The target was a four-helix bundle protein from the Microgenomates group.

Target sequence: MTIYHKKLASGDWKQLSFLEQMAHIGSEVIRAVNWKERNKAIADKALERALELIDLTRNTDRTVSQLRELCRVRELLIDFYFGFGNYISSKEEWEKYFYQVTYAAQLKRQK

Starting minibinder: MPKIPKKSISSIRIIRQIFQDFLNLIGKGDPDDEEKLLESLVSKFKKKFPDDEYKDDIKDAKDLLKDIFD

The predicted pose of the binder on its target:
């Protein structure tokens, strides 16, 4: 666990909304999928950070529906990144999904 | 290896499509009617995908969006 994630685990992460947590996860996921074929070391580190943030979110007091969505994201991400082939997904679908998540987070903040 | 039950690609895409469609509606519409927009959208998807196989997926998407925009 990075020093940044250790500080977040101590309290600050729980202050964020689910959408804000998902937006942070998405930043790391997009970095991982964009670098996967360009620089494996960069991509692997981004994936590790994404999975750590997912685990931190799972330890936040979230509803069952939020936890189910998070678990779907985690399973699909691992399957896609390591090429296990249990699901059909693409880099474009990951980019679209997290763009929508970030947009939702911005809409909720403007209210 | 994984313990989580697998879902078909159609199930996952239905959940994501409801999410995307709802965000498009509230970005264009009156925010005071978000719950009515969500119920209308859910009703449309229940009609389009009437099979029992997708019933829980549509409910999951509804509950997720209610929890997010509550």
């Amino acid at each position: 666990m990075t020093i940044y994630h250790k500080k977040l685990a101590s309290g600050d992460w729980k202050q964020l909304s689910f959408l804000e947590q998902m937006a942070h996860i998405g930043s790391e996921v997009i970095r991982a999928v964009n670098w996967k074929e360009r620089n494996k070391a960069i991509a692997d580190k981004a994936l590790e950070r994404a999975l750590e943030l997912i685990d931190l979110t799972r330890n936040t007091d979230r509803t069952v529906s939020q936890l189910r969505e998070l678990c779907r994201v985690r399973e699909l991400l691992i399957d896609f990144y390591f090429g296990f082939g249990n699901y059909i997904s693409s880099k474009e679908e990951w980019e679209k999904y997290f763009y929508q998540v970030t947009y939702a987070a911005q809409l909720k903040r403007q209210k | 290896m994984p313990k989580i039950p697998k879902k078909s690609i159609s199930s996952i895409r239905i959940i994501r499509q409801i999410f995307q469609d709802f965000l498009n509606l509230i970005g264009k519409g009156d925010p005071d009617d978000e719950e009515k927009l969500l119920e209308s959208l859910v009703s449309k998807f229940k009609k389009k995908f009437p099979d029992d196989e997708y019933k829980d997926d549509i409910k999951d998407a509804k509950d997720l969006l209610k929890d997010i925009f509550d």

Every structure and outcome here was computed by a predictive model, and none was measured.

## Variant 1

We begin with P5L+I12F+I15V, which left the modelled interface about level with the reference, the best binder so far. The pose shifted. At position 12, in the binder's first helix, phenylalanine kept target L76 and traded Y87 for W94 and Y97, while V15 moved from target R72 to E69. Contacts were rearranged without net benefit, so the starting design stayed.

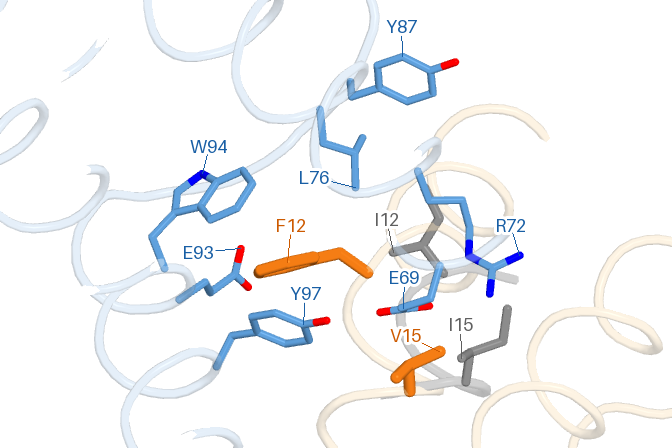
I12F and I15V near target E69, R72, L76, W94 and Y97, with old side chains gray, new ones orange and target residues blue. Here and below, any dashes link polar atoms that lie close in one sampled model; the description keeps to bonds found in a majority of the models.

## Variant 2

With K7F+R16W+D60G+D67G, the modelled interface deteriorated sharply, and no reliable pose emerged. In the binder's third helix, D60 had formed salt bridges with target R68 and R72, and D67 had hydrogen-bonded to T63 and S65. Glycine offers neither interaction and tends to destabilize helices, though the two new aromatics may also have contributed.

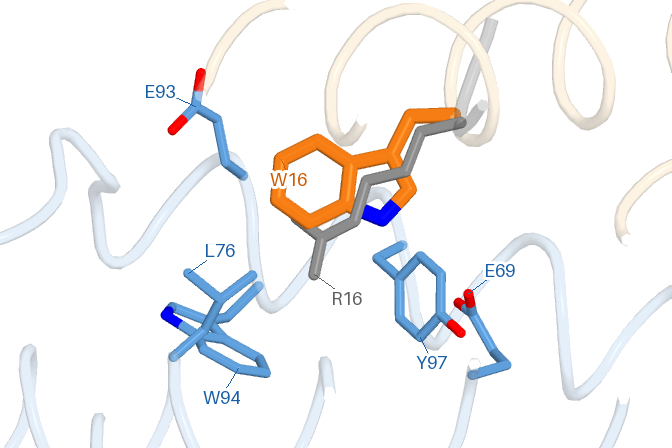
R16W with target E93, W94 and Y97.

## Variant 3

I12M+F19E+D67N+I68V was far less likely to bind, by the model, which could not place it with confidence. Binder F19 had rested against target Q100 and V101, and binder I68 against target F18 and L19. Putting a charge at the first site and trimming the second plausibly cost hydrophobic packing.

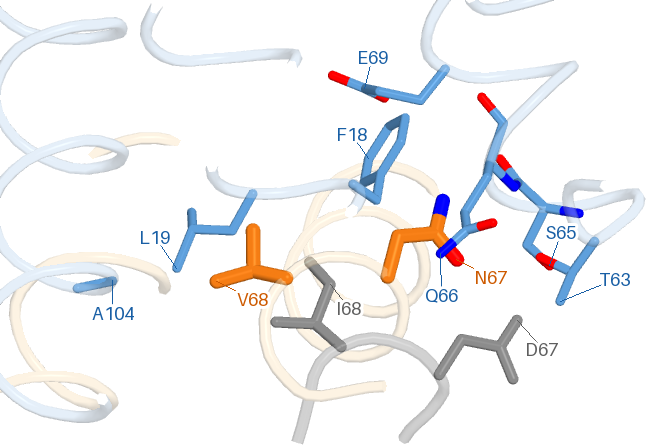
I68V and D67N beside target F18, L19, S65 and Q66.

## Variant 4

P2E+I4V+R13N made no appreciable difference to the prediction, and the reference stood. In the binder's opening loop, V4 lost the contact isoleucine had made with target C71. N13 still touched target E93, but without arginine's salt bridge. Neither lost interaction seemed essential here.

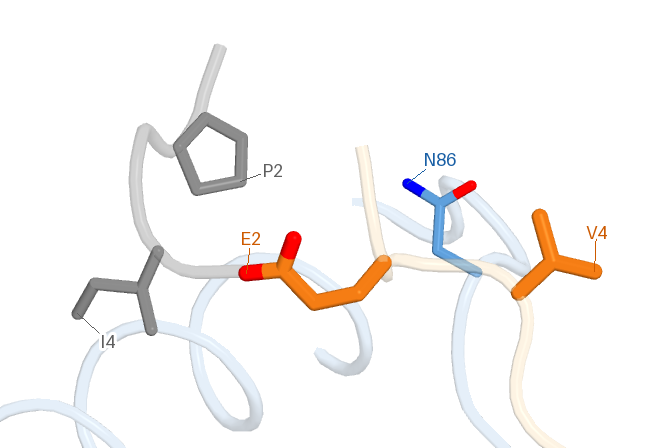
I4V and P2E near target N86, with the old binder superimposed on the new pose.

## Variant 5

S8L+I12F+I26V improved the modelled interface greatly and became the reference. In the first helix, serine 8 had made no lasting contact, whereas leucine lay against target R72, E75, L76 and Y87. F12 again reached target W94 and Y97, and V26 only grazed L107. The pose shifted, adding a salt bridge from binder D57 to target R72.

Since I12F had brought no gain in variant 1, my inference is that the new hydrophobic contact at position 8 mattered, although it was never tested alone.

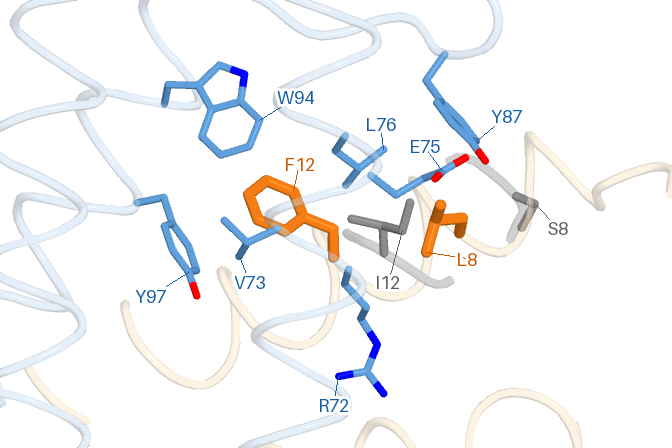
I12F and S8L among target R72, E75, L76, Y87, W94 and Y97.

## Variant 6

The modelled interface deteriorated with P5R+E34A+D67F. Binder position 5 lost its contact with target Y87, and alanine in the second helix gave up E34's salt bridge to target K111. F67 kept a backbone hydrogen bond to target K108 and added contact with S17, but that apparently did not compensate.

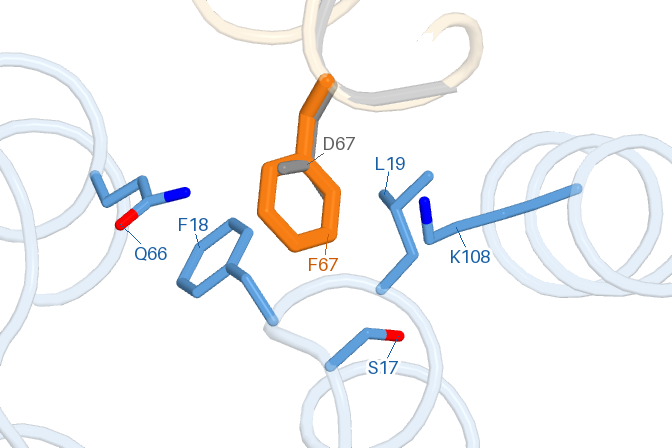
D67F near target S17, F18 and K108.

## Variant 7

Next came V26F+L64V+D67K, for which predicted binding fell steeply, leaving the pose uncertain. Binder L64 had touched target F18, Q66 and E69, a span valine may be too short to cover. Lysine at 67 also introduced a positive charge where aspartate had sat beside target K108, so repulsion was another possibility.

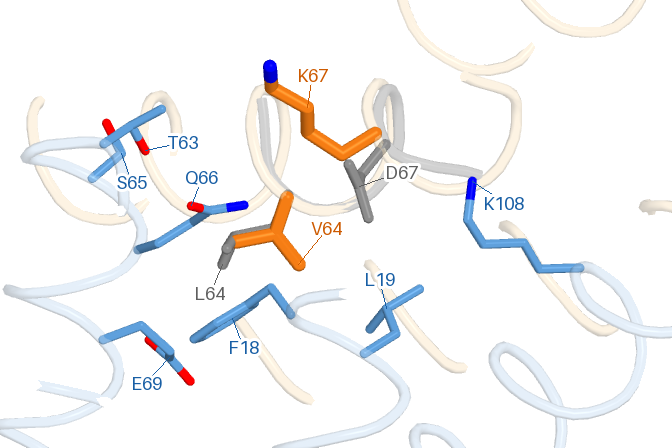
L64V and D67K with target F18, Q66, E69 and K108.

## Variant 8

By the model, F12L+R16Y+D67K was also much less likely to bind, with no dependable placement. Leucine removed the binder's aromatic ring from target L76, W94 and Y97, and tyrosine ended R16's salt bridge to target E93. D67K had now appeared in two heavy losses, but each time with other suspects.

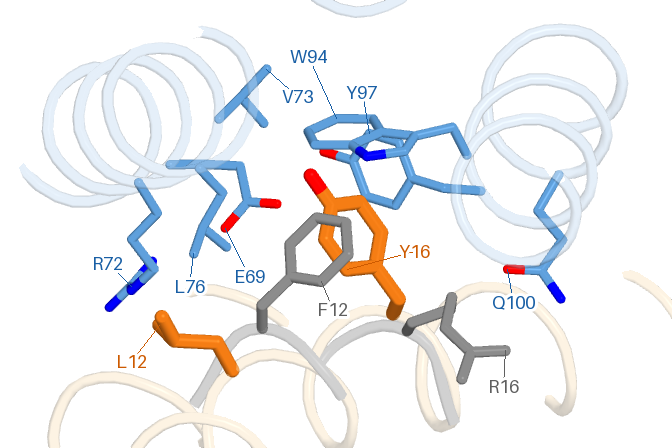
F12L and R16Y near target L76, W94 and Y97, with the variant overlaid on the earlier design's pose.

## Variant 9

K3L+L23Y+G27Y caused a large deterioration, and the model settled on no clear complex. Binder L23 had fitted against target Q100, Y103 and A104, with G27 just brushing Y103 one turn along the helix. Two bulky rings may have crowded that surface.

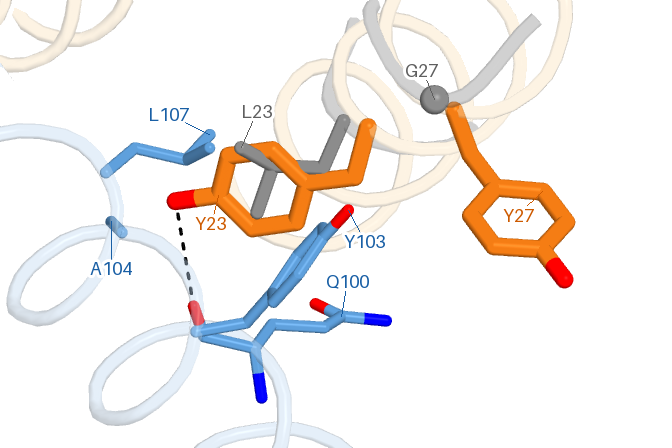
L23Y and G27Y facing target Q100, Y103, A104 and L107.

## Variant 10

With I15V+R16M+L64I+D67E, the modelled interface improved, and all four substitutions were carried forward. M16 exchanged the salt bridge to target E93 for packing against K96, while keeping Y97. Nearby, binder F19 gained contact with target Y97, Q100 and V101.

In the third helix, the longer E67 reached the backbone of target L19 with a hydrogen bond. V15 and I64 each made somewhat less contact than before. Positions 16 and 67 therefore looked the likelier contributors, though neither was isolated.

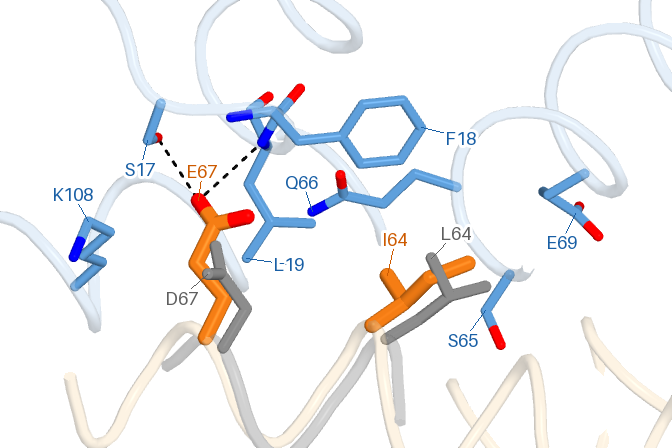
D67E and L64I beside target F18, L19, E69 and K108.

## Variant 11

L23A+D56A+D60E+D63N made binding far less likely in the model, and no trustworthy pose remained. Alanine removed most of the binder side chain that had met target Q100, Y103 and A104. The other substitutions altered three aspartates facing target S65, R68 and R72. Even D60E, which preserved the charge, may have been too long for that arrangement.

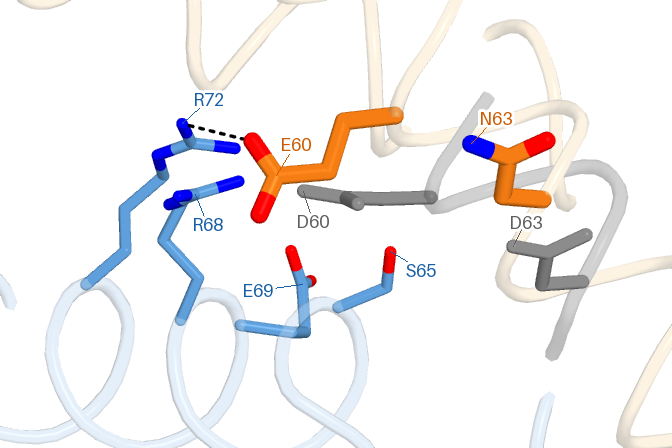
D60E and D63N with target S65, R68 and R72.

## Variant 12

For R13E+L23I+D60E, the modelled interface again deteriorated severely, without a well-defined pose. Binder R13 had hydrogen-bonded to the backbone of target I88 and paired with E93, which glutamate would be expected to repel. Isoleucine also changed the branching at 23, and D60E recurred, so the cause stayed ambiguous.

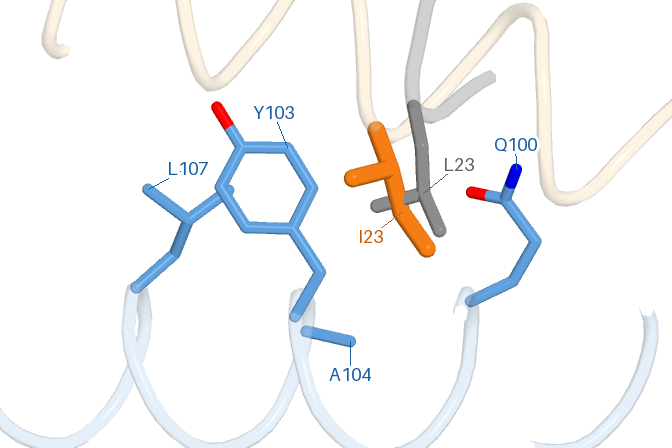
L23I against target Q100, Y103, A104 and L107.

## Variant 13

L8R+L23M+D60S came out roughly even in the model and was not kept. Binder R8 lost target L76 but formed a salt bridge with E75. The flexible M23 retained leucine's contacts and added target L107. S60 hydrogen-bonded to target R68 in place of aspartate's salt bridges. Gains may have offset losses, but a charge at 60 was evidently not indispensable.

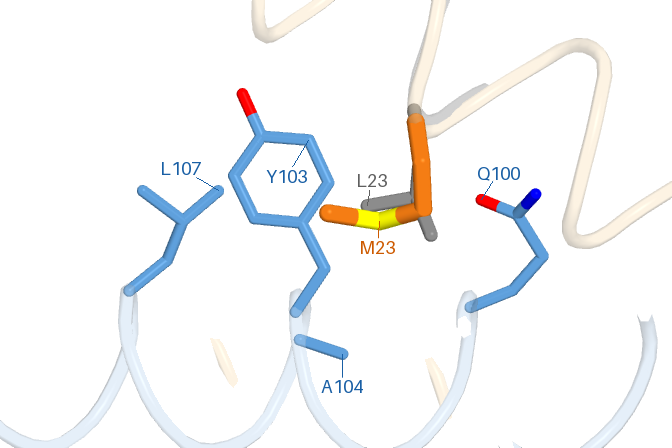
L23M with target Q100, Y103, A104 and L107.

## Variant 14

Q20K+G27K+D57P was more likely to bind, by the model, and took over as the reference. Binder K20 lay against target Q100, where glutamine had hydrogen-bonded to K96, and K27 now packed against Y103. Lysine's long hydrocarbon stem can cover a surface while leaving its charge in water, which may have helped.

P57 gave up the salt bridge to target R72, but binder D56 gained one to R68, and binder K59 gained a hydrogen bond to S65.

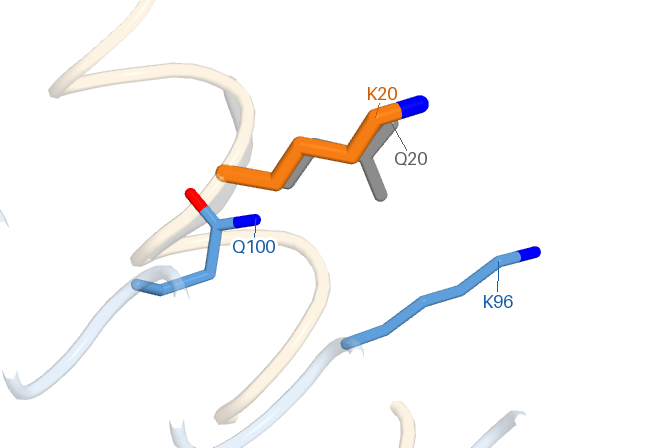
Q20K near target K96 and Q100.

## Variant 15

The modelled interface deteriorated greatly with R13H+L23A+E67V, and the binder's position became uncertain. Histidine lacked arginine's reach toward target I88 and E93, alanine again shrank position 23, and valine could not reproduce E67's side-chain hydrogen bond to target Q66. Any of these could have contributed.

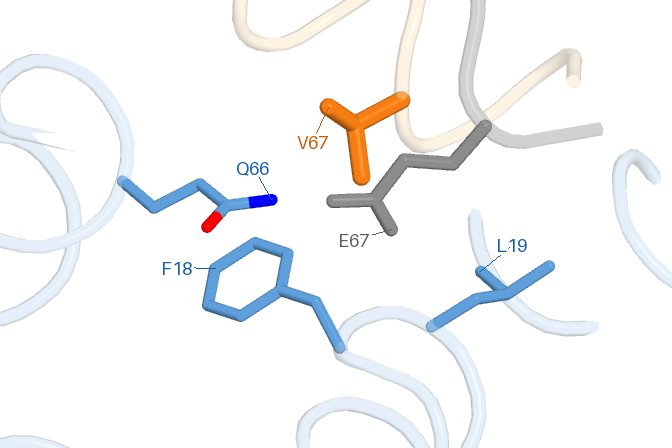
E67V beside target F18, L19 and Q66.

## Variant 16

I9G+M16L+D70N improved the modelled interface and became the reference. L16 kept target K96 and Y97 and added E93, which binder F12 and R13 now packed against too. G9 largely surrendered its contact with target L76, and N70, like the aspartate before it, scarcely met K108. The first helix may have seated more snugly, though no single substitution could be credited.

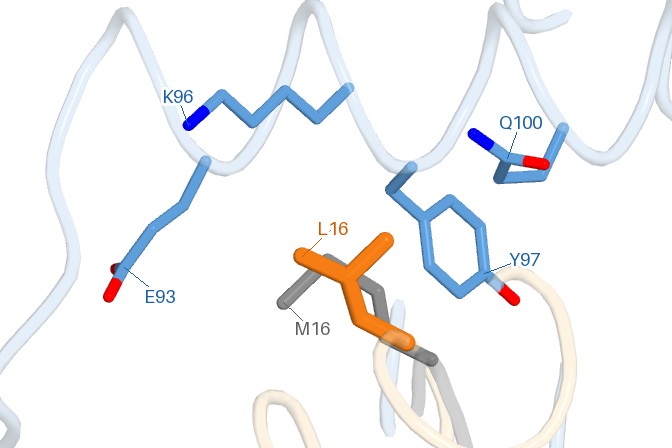
M16L with target E93, K96 and Y97.

## Variant 17

With F12G+V15G+F19Y, predicted binding dropped drastically, and no convincing pose was found. Glycine stripped away the binder's ring from target L76, E93, W94 and Y97, and its valine from E69. Two glycines could also loosen the helix, while tyrosine added a polar hydroxyl where F19 had met target V101.

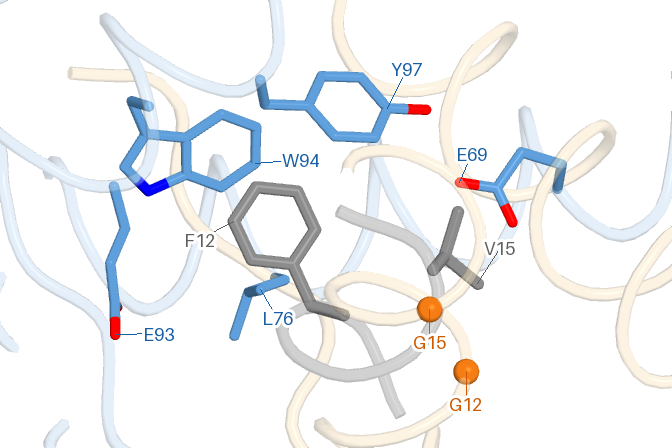
F12G and V15G near target E69, L76, W94 and Y97, with the variant overlaid on the earlier design's pose.

## Variant 18

P2E+L8I+L23N+F69Y was far less likely to bind, according to the model, which gave no secure placement. Asparagine put a short polar group where binder L23 had met target Y103 and A104. Isoleucine may have fitted less well than L8 between target L76 and Y87. P2E had been tolerated in variant 4, but the proline had since come to touch target R68.

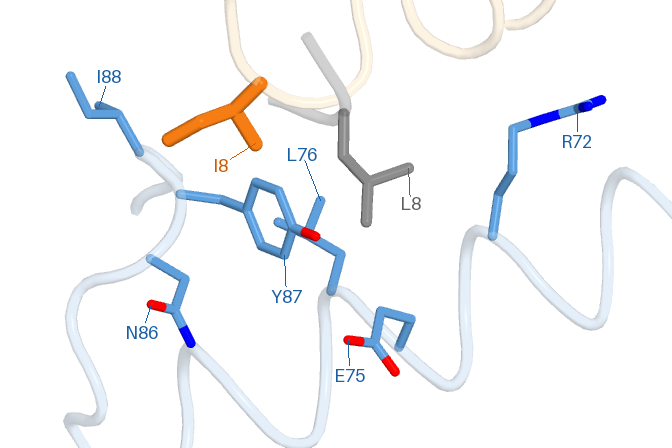
L8I among target R72, E75, L76 and Y87, with the variant overlaid on the earlier design's pose.

## What the predictions favored

The best design was variant 16, which also carried the substitutions from variants 5, 10 and 14. Its interface was confidently modelled, and it was predicted to be far more likely to bind than the starting design.

Final sequence: MPKIPKKLGSSFRIVLQIFKDFLNLVKKGDPDDEEKLLESLVSKFKKKFPDDEYKDPIKDAKDILKEIFN

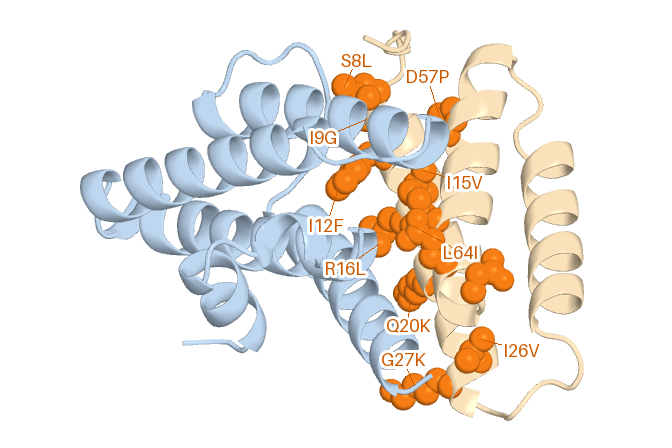
The whole final complex, with the target pale blue, the binder pale orange and side chains that differ from the start as orange spheres.

So what did this target want? The predictions favored a hydrophobic stripe along the binder's first helix: L8 against target L76 and Y87, aromatic F12 against W94 and Y97, L16 against K96 and Y97, and F19 against V101. Binder position 23 suited leucine or methionine, facing target Y103 and A104. Alongside that stripe, R13 paired with target E93, and lysines at 20 and 27 covered Q100 and Y103.

On the third helix, the favored pattern was short polar side chains, with binder D56, D60 and D63 facing target S65, R68 and R72. Binder I64 supplied hydrophobic contact with target F18, and I68 with A104 and L107, while E67 hydrogen-bonded to Q66. From the second helix, E34 paired with target K111.

The predictions argued against glycine at binder 12 and 15, bulky aromatics at 16, and small, polar, bulky or beta-branched replacements at 23. They also disfavored glutamate at 13, 19 or 60, and lysine at 67. Because those substitutions always came in groups, each warning remains an inference.